A phenylalanine on a strand of the thiamine biosynthesis protein ThiS from Shewanella marked the site examined here, a stretch of largely nonpolar residues with glutamates nearby. Variants of a nanobody (VHH) against this site were compared, each with the best design so far. All structures and binding effects came from computation, not from measurement.

Target sequence: MYKGNDSIAISINDESKQVAINSSVQSVIEMYAEVRGVDIQGIAIALNGEVLPRVRWQTVSCLADDKLEIFSVVAGG

Starting nanobody: QVQLVESGGGMVQPGGSLRLSCAASGFTFSDYFMSWVRRAPGKGPEWVSMISKKGRSTSYADSVEGRFTISRDNAKNTLYLQMNSLKPEDTALYYCARIDLGGEESYAYWGQGTQVTVSS

Folding the sequences together gives this model.
């Protein structure tokens, strides 16, 4: 758990979310995939309008006001 | 109005290469992220790769990383997929997909697909 003052606001698919300061993109995507029940292997993302390759998800940290767009192919409902 | 037409599929031996093309029309191609998705026999759709609007950044599924290269030519309204070191498990119908903004299920526009068969 992080403290409220140690969090930043980012946008995930146009919804504001609070994440811990220095959260990696990987950790945010893992949380999203678990909550939504989607296969992380089928997820692609854009960060601030540019595609972020999967190999960089662990090394890129979220910054305040980042825009994260998460795209998934869902084979069923 | 939106049209995506894939081509370049065929039969190839394991270890071989193919280059797929996707001709786009009916929309401003450079305004959209584009993706390749494939459907193997008896399976649901599998995301393969995505490319940014200007083509500056790309991402790949783990199963194809290092073997496939996505690219685009916005002046020709064409998306490409270079597939190297092909394996039997790459056998699938390959679709070009336009990604609409703001959605998790944003693969609403697909082409008819082009068949890739990698025979052992």
């Amino acid at each position: 758990m992080y403290k409220g003052n140690d969090s930043i606001a980012i946008s995930i698919n146009d919804e504001s979310k609070q994440v811990a300061i220095n959260s990696s993109v990987q950790s945010v995507i893992e949380m999203y995939a678990e909550v939504r029940g989607v296969d992380i292997q089928g997820i692609a993302i854009a960060l601030n309008g540019e595609v972020l390759p999967r190999v960089r998800w662990q090394t890129v940290s979220c910054l305040a006001d980042d825009k994260l767009e998460i795209f998934s192919v869902v084979a069923g409902g | 109005q939106v049209q995506l037409v894939e081509s370049g599929g065929g039969m190839v031996q394991p270890g071989g290469s193919l280059r797929l093309s996707c001709a786009a029309s009916g929309f401003t191609f450079s305004d959209y992220f584009m993706s390749w998705v494939r459907r193997a026999p008896g399976k649901g759709p599998e995301w393969v790769s995505m490319i940014s609007k200007k083509g500056r950044s790309t991402s790949y599924a783990d199963s194809v990383e290092g073997r496939f290269t996505i690219s685009r030519d916005n002046a020709k309204n064409t998306l490409y997929l270079q597939m190297n070191s092909l394996k039997p498990e790459d056998t699938a119908l390959y679709y070009c997909a336009r990604i609409d903004l703001g959605g998790e299920e944003s693969y609403a526009y697909w082409g008819q697909g082009t068949q890739v068969t990698v025979s052992s």

Residues are numbered sequentially along each chain, not by an antibody scheme. At the start, the target's phenylalanine, F71, lay against binder M50 in CDR2 and I99 in CDR3. Binder F33 in CDR1 covered target A46, G49 and V51, while the CDR2 serines S52 and S57 hydrogen-bonded to target E50.

## Candidate 1

In the S52K+T58A+S59Q variant, predicted recognition of the target was far poorer than in the starting design. Within CDR2, S52 had bonded to target E50, while T58 and S59 had only grazed the region around target V51 and P53. No reliable complex was obtained. The long lysine may have crowded the interface, but its effect was not isolated.

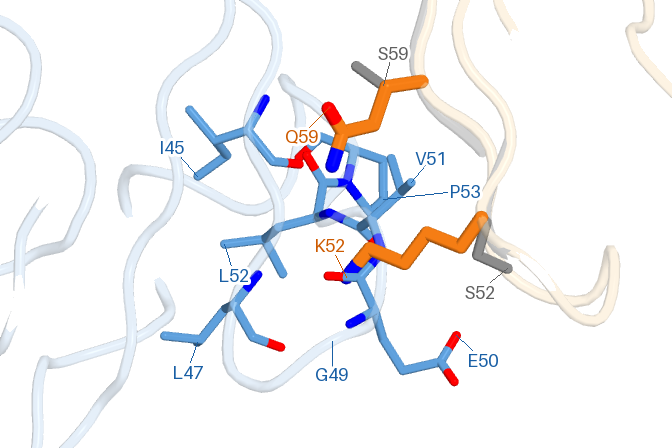
S59Q and S52K are laid onto the earlier design's pose near target E50, V51 and P53, with old side chains gray, new ones orange and target residues blue. The close-ups each come from a single predicted structure, whose polar contacts are dashed; the description keeps to bonds found in a majority of the models.

## Candidate 2

For E105D, the prediction was that binding went up. In CDR3, E105 had rested against target V74, whereas the shorter aspartate made no lasting target contact. Withdrawing a charge from a nonpolar side chain may have helped, although the contacts alone did not explain the gain. E105D was carried forward.

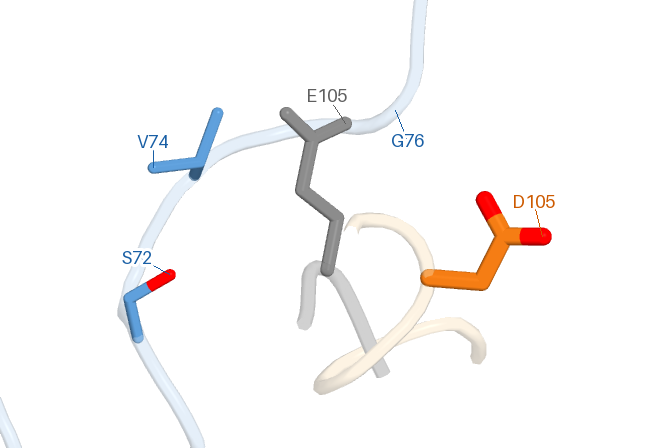
E105D is shown with target S72, V74 and G76.

## Candidate 3

Incorporating D100Y was predicted to reduce affinity sharply. Neither residue at this CDR3 position touched the target consistently. Elsewhere, binder L101 gained contact with target F71, and binder D62 lost its salt bridge to target R54. These shifts suggested an indirect effect, perhaps on loop shape, without establishing a cause.

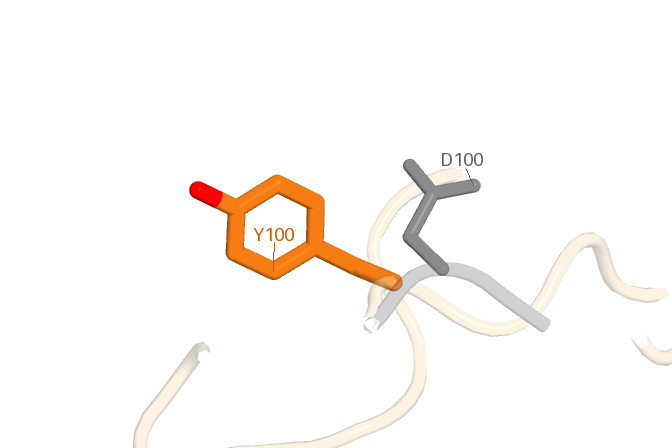
D100Y is shown, with no target residue near enough to draw.

## Candidate 4

With S57I+S59W+Y107W, modelled binding came out far weaker than for the best design so far. Binder S57 had hydrogen-bonded to target E50 and the backbone of V51, S59 had made only glancing contact, and Y107 in CDR3 had lain against target S72 and V73. The variant could not be placed with confidence. Loss of the S57 hydroxyl or added bulk at any of these positions could have been responsible.

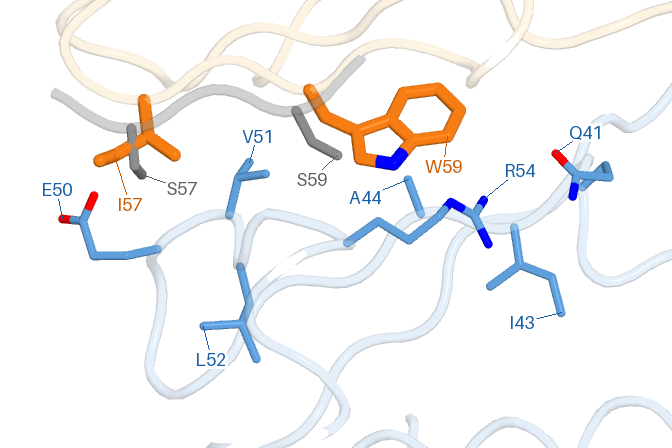
S59W and S57I are shown with target E50, V51, L52 and R54.

## Candidate 5

In the S57K variant, computed recognition was much poorer than in the best design so far, and no dependable binding geometry emerged. Although lysine could in principle pair with target E50, it probably could not reproduce the short-range hydrogen bonds that serine made to both that residue and the V51 backbone.

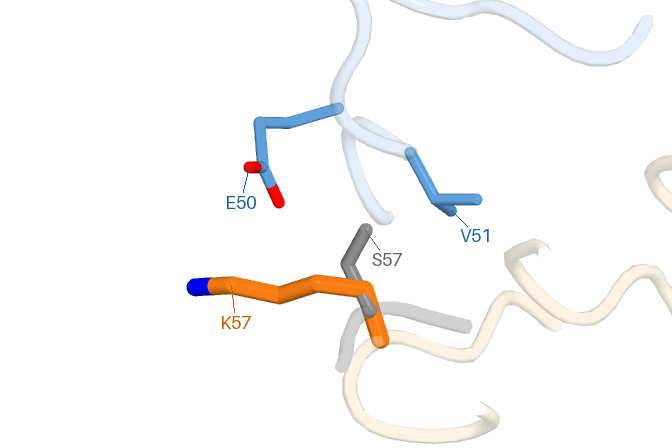
S57K is shown beside target E50 and V51.

## Candidate 6

The call for F33V+S57N+E104I was that predicted binding fell steeply. Binder F33 had covered target A46, G49, V51 and F71, S57 had bonded to target E50 and V51, and E104 in CDR3 had brushed target R36 and V74. The new contacts could not be resolved. The first two replacements disturbed closer interactions and were the likelier causes.

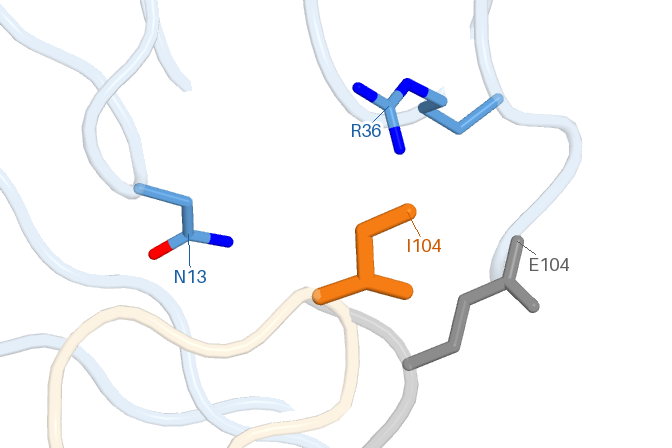
E104I is shown with target N13 and R36.

## Candidate 7

Incorporating I99L was predicted to boost affinity. Both isomers packed against target F71, but with leucine, binder Y107 reached that ring as well. Moving the side-chain branch away from the backbone may have let CDR3 fit around it better. The salt bridge from binder D62 to target R54 was lost here too, so its loss alone was unlikely to explain candidate 3. I99L was carried forward with E105D.

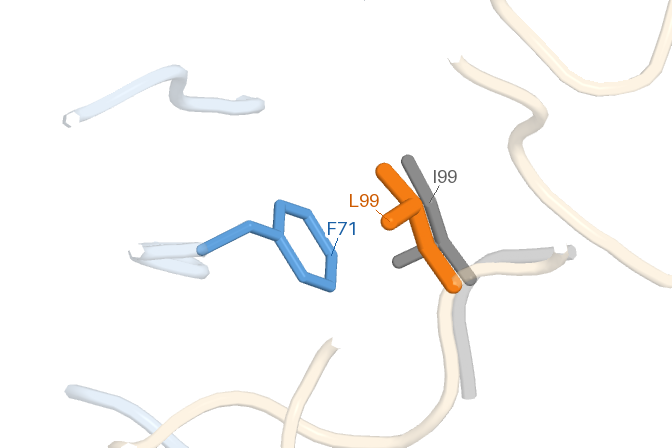
I99L is shown beside target F71.

## Candidate 8

With S52G, computed binding came out about equal to that of the best design so far. Glycine gave up the hydrogen bond to target E50 and only skimmed V51, and binder M50 lost contact with target I45. The S52 hydroxyl therefore appeared dispensable, but the replacement brought no advantage and serine was kept.

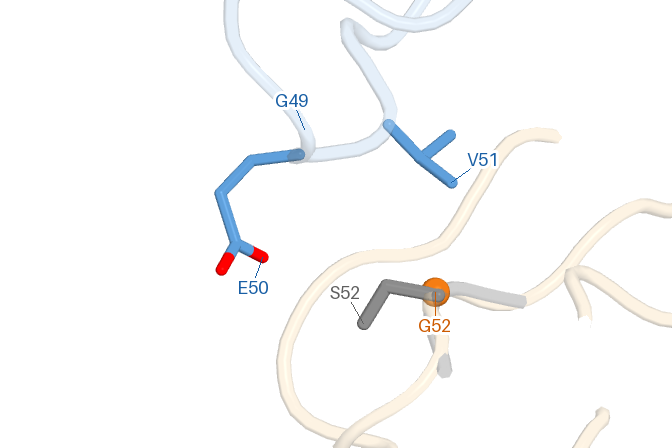
S52G is shown with target G49, E50 and V51.

## Candidate 9

In the S52K+S57V+T58L variant, recognition was predicted to be far poorer than in the best design so far. The replacements removed both CDR2 hydroxyls that had bonded to target E50 and enlarged the peripheral binder T58. No convincing complex remained. Since position 52 had tolerated glycine, excess bulk there or loss of the S57 bonds seemed the more plausible explanations.

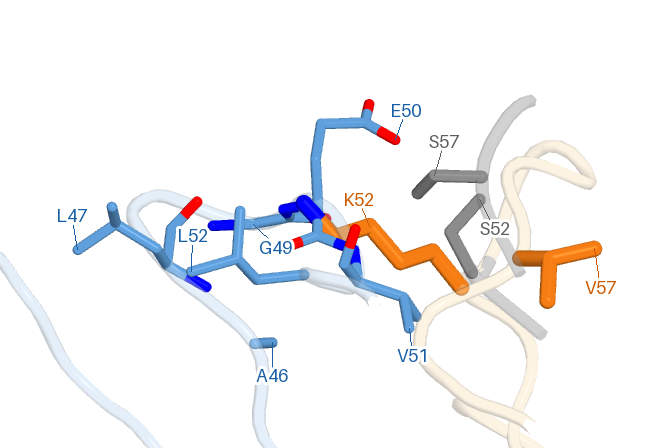
S57V and S52K are laid onto the earlier design's pose near target G49, E50 and V51.

## Candidate 10

For F33G, the computed call was a large drop in binding. The CDR1 ring had spanned target A46, G49, V51 and F71, and without it the nanobody had no well-defined placement. Alanine and glycine offer a shallow surface that suits a flat ring, and removing the side chain probably left this patch uncovered.

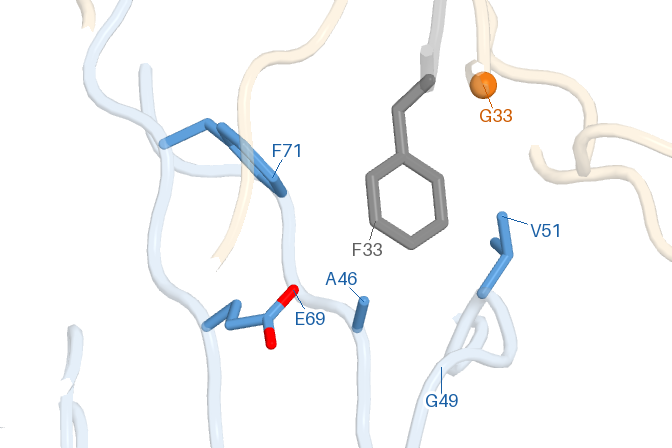
F33G is shown with target A46, G49, V51 and F71.

## Candidate 11

Incorporating F33V was expected to reduce affinity greatly. Valine kept the position nonpolar, yet no reliable bound arrangement was found. Hydrophobicity alone thus seemed insufficient, presumably because a short, branched side chain could not reach across the target from G49 to F71 as the ring had.

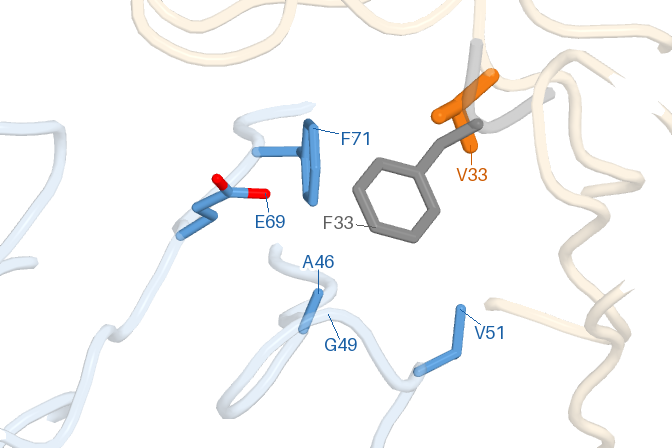
F33V is shown near target A46, G49, V51 and F71.

## Candidate 12

With S52M+L99I+G102E, predicted binding came out far weaker than for the best design so far. This candidate enlarged binder S52 beside target E50, reversed the favorable replacement against target F71, and put a charge on a CDR3 glycine that had lightly touched target N13, I70 and F71. Its binding geometry was uncertain, and the contributions could not be separated.

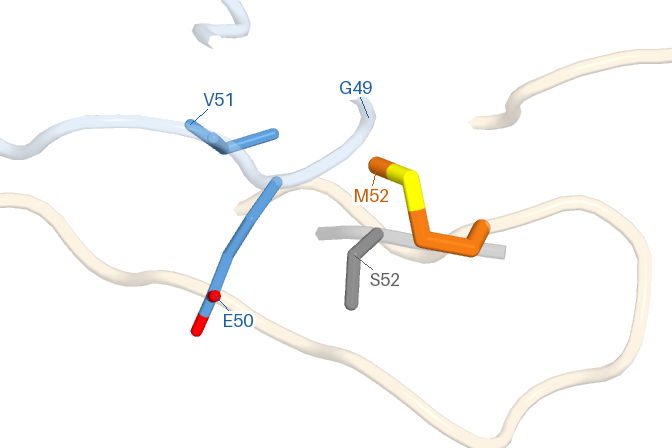
S52M is shown with target G49, E50 and V51.

## Candidate 13

In the D100L variant, modelled recognition was much poorer than in the best design so far. Aspartate and leucine both made only marginal contact with target F71. However, binder Y107 lost its packing against F71, and framework W47 exchanged target G42 and R54 for V73. Together with D100Y, this suggested that the aspartate supported the interface indirectly, possibly by shaping CDR3.

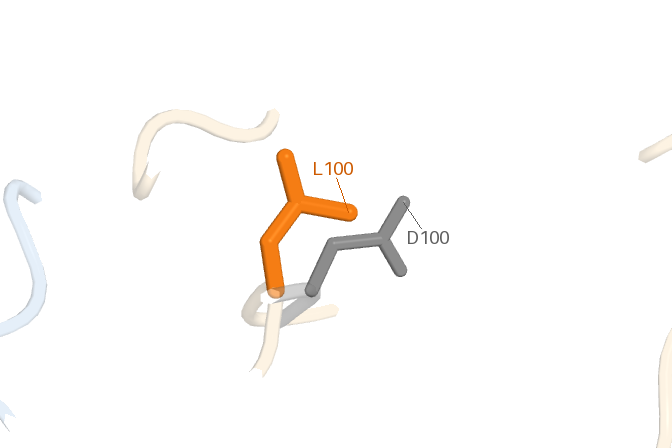
D100L is shown, with no target residue within drawing range.

## Candidate 14

The prediction for F33H was that binding went down. Histidine retained the contacts with target A46, G49 and F71 and added a hydrogen bond to E69, but lost V51. The decline was milder than with glycine or valine, consistent with a preference for a ring. The new bond apparently did not compensate for a smaller, more polar one.

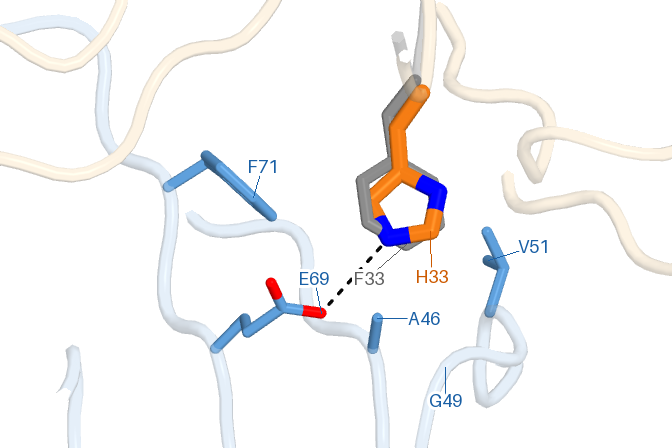
F33H is shown with target A46, G49, V51, E69 and F71.

## Candidate 15

Incorporating F33L+S57D+S106F was predicted to reduce affinity severely. It removed the ring at binder position 33, put a negative charge where S57 had bonded to the acidic target E50, and enlarged S106 in CDR3, which had rested on target F71. Each was a plausible liability, but no trustworthy complex was available to distinguish them.

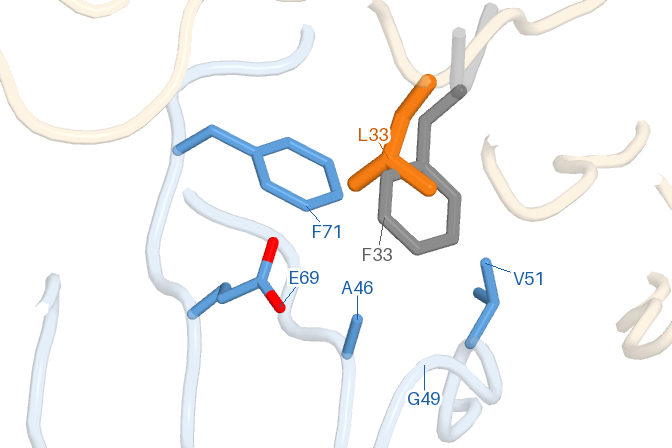
F33L is shown with target A46, G49, V51 and F71.

## Candidate 16

With S57H, computed binding came out much weaker than for the best design so far, and the nanobody's position was left uncertain. Histidine can form hydrogen bonds, but its ring was probably too large for the place serine occupied against target E50 and V51. As with lysine, polarity alone did not appear to suffice.

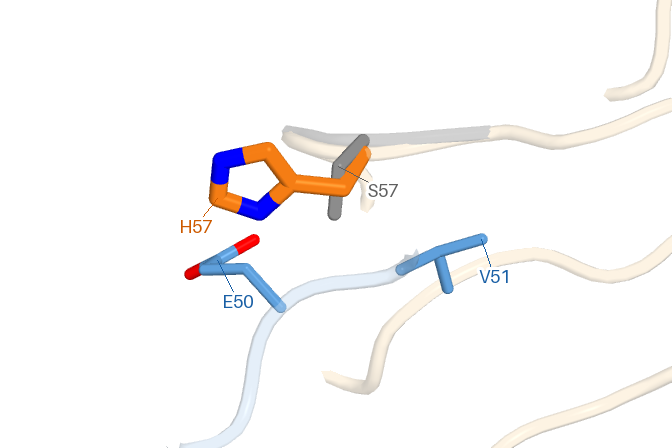
S57H is laid onto the earlier design's pose beside target E50 and V51.

## Candidate 17

In the F33Y+L101K+D105N variant, predicted recognition was improved over the best design so far. Binder Y33 kept target A46, G49 and F71, gave up V51, and both packed against and hydrogen-bonded to E69. In CDR3, K101 grazed target D14 and F71 as leucine had, and also N13, while N105, like aspartate, made no lasting contact. Tyrosine may have combined a full-sized ring with a useful hydroxyl, and lysine may have suited the acidic D14, but no replacement was tested alone. All three were kept.

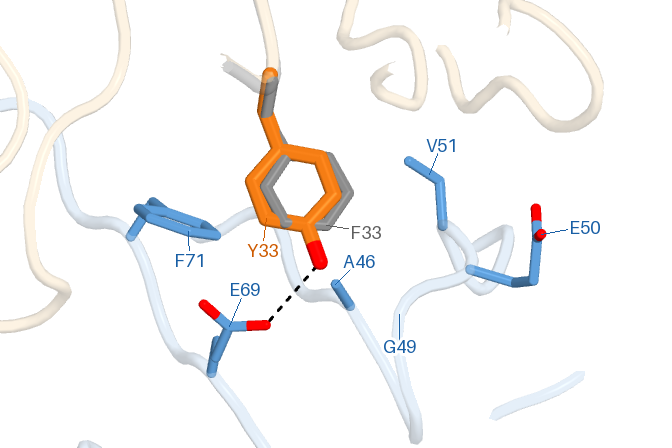
F33Y is shown with target A46, G49, V51, E69 and F71.

## The resulting design and the target's preferences

Candidate 17 was the best design overall. It differed from the start by F33Y+I99L+L101K+E105N and was predicted to bind far better, with a confidently modelled interface.

Final nanobody: QVQLVESGGGMVQPGGSLRLSCAASGFTFSDYYMSWVRRAPGKGPEWVSMISKKGRSTSYADSVEGRFTISRDNAKNTLYLQMNSLKPEDTALYYCARLDKGGENSYAYWGQGTQVTVSS

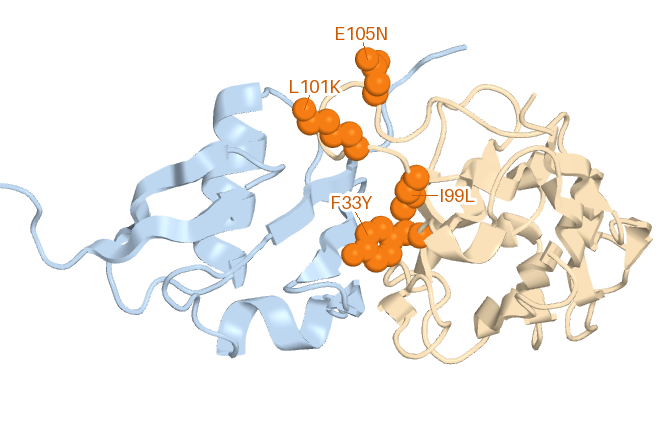
The whole final complex is shown with the target pale blue, the binder pale orange and the side chains that differ from the start as orange spheres.

The predictions favored a largely nonpolar enclosure of target F71, formed by binder Y33, M50, L99, S106 and Y107. Position 33 did best with a six-membered aromatic ring, with tyrosine also reaching target E69, and position 99 did better with leucine than isoleucine. At target E50 and the V51 backbone, they favored serine at binder position 57 and a small residue, serine or glycine, at 52.

Other contacts in the final model were not probed by replacement. Binder R56 formed a salt bridge with target E50, and binder G103 paired backbone to backbone with target I70. From the framework, W47 covered target G42, A44 and R54, P45 met target V73, and R39 bonded to the backbone of target G77.

Away from the main contacts, the predictions favored keeping binder D100 and preferred aspartate to glutamate at 105, where asparagine also appeared acceptable. They argued against small or aliphatic residues at 33, larger side chains at 57 and probably 52, and bulky hydrophobic residues at 100, even though that position scarcely met the target.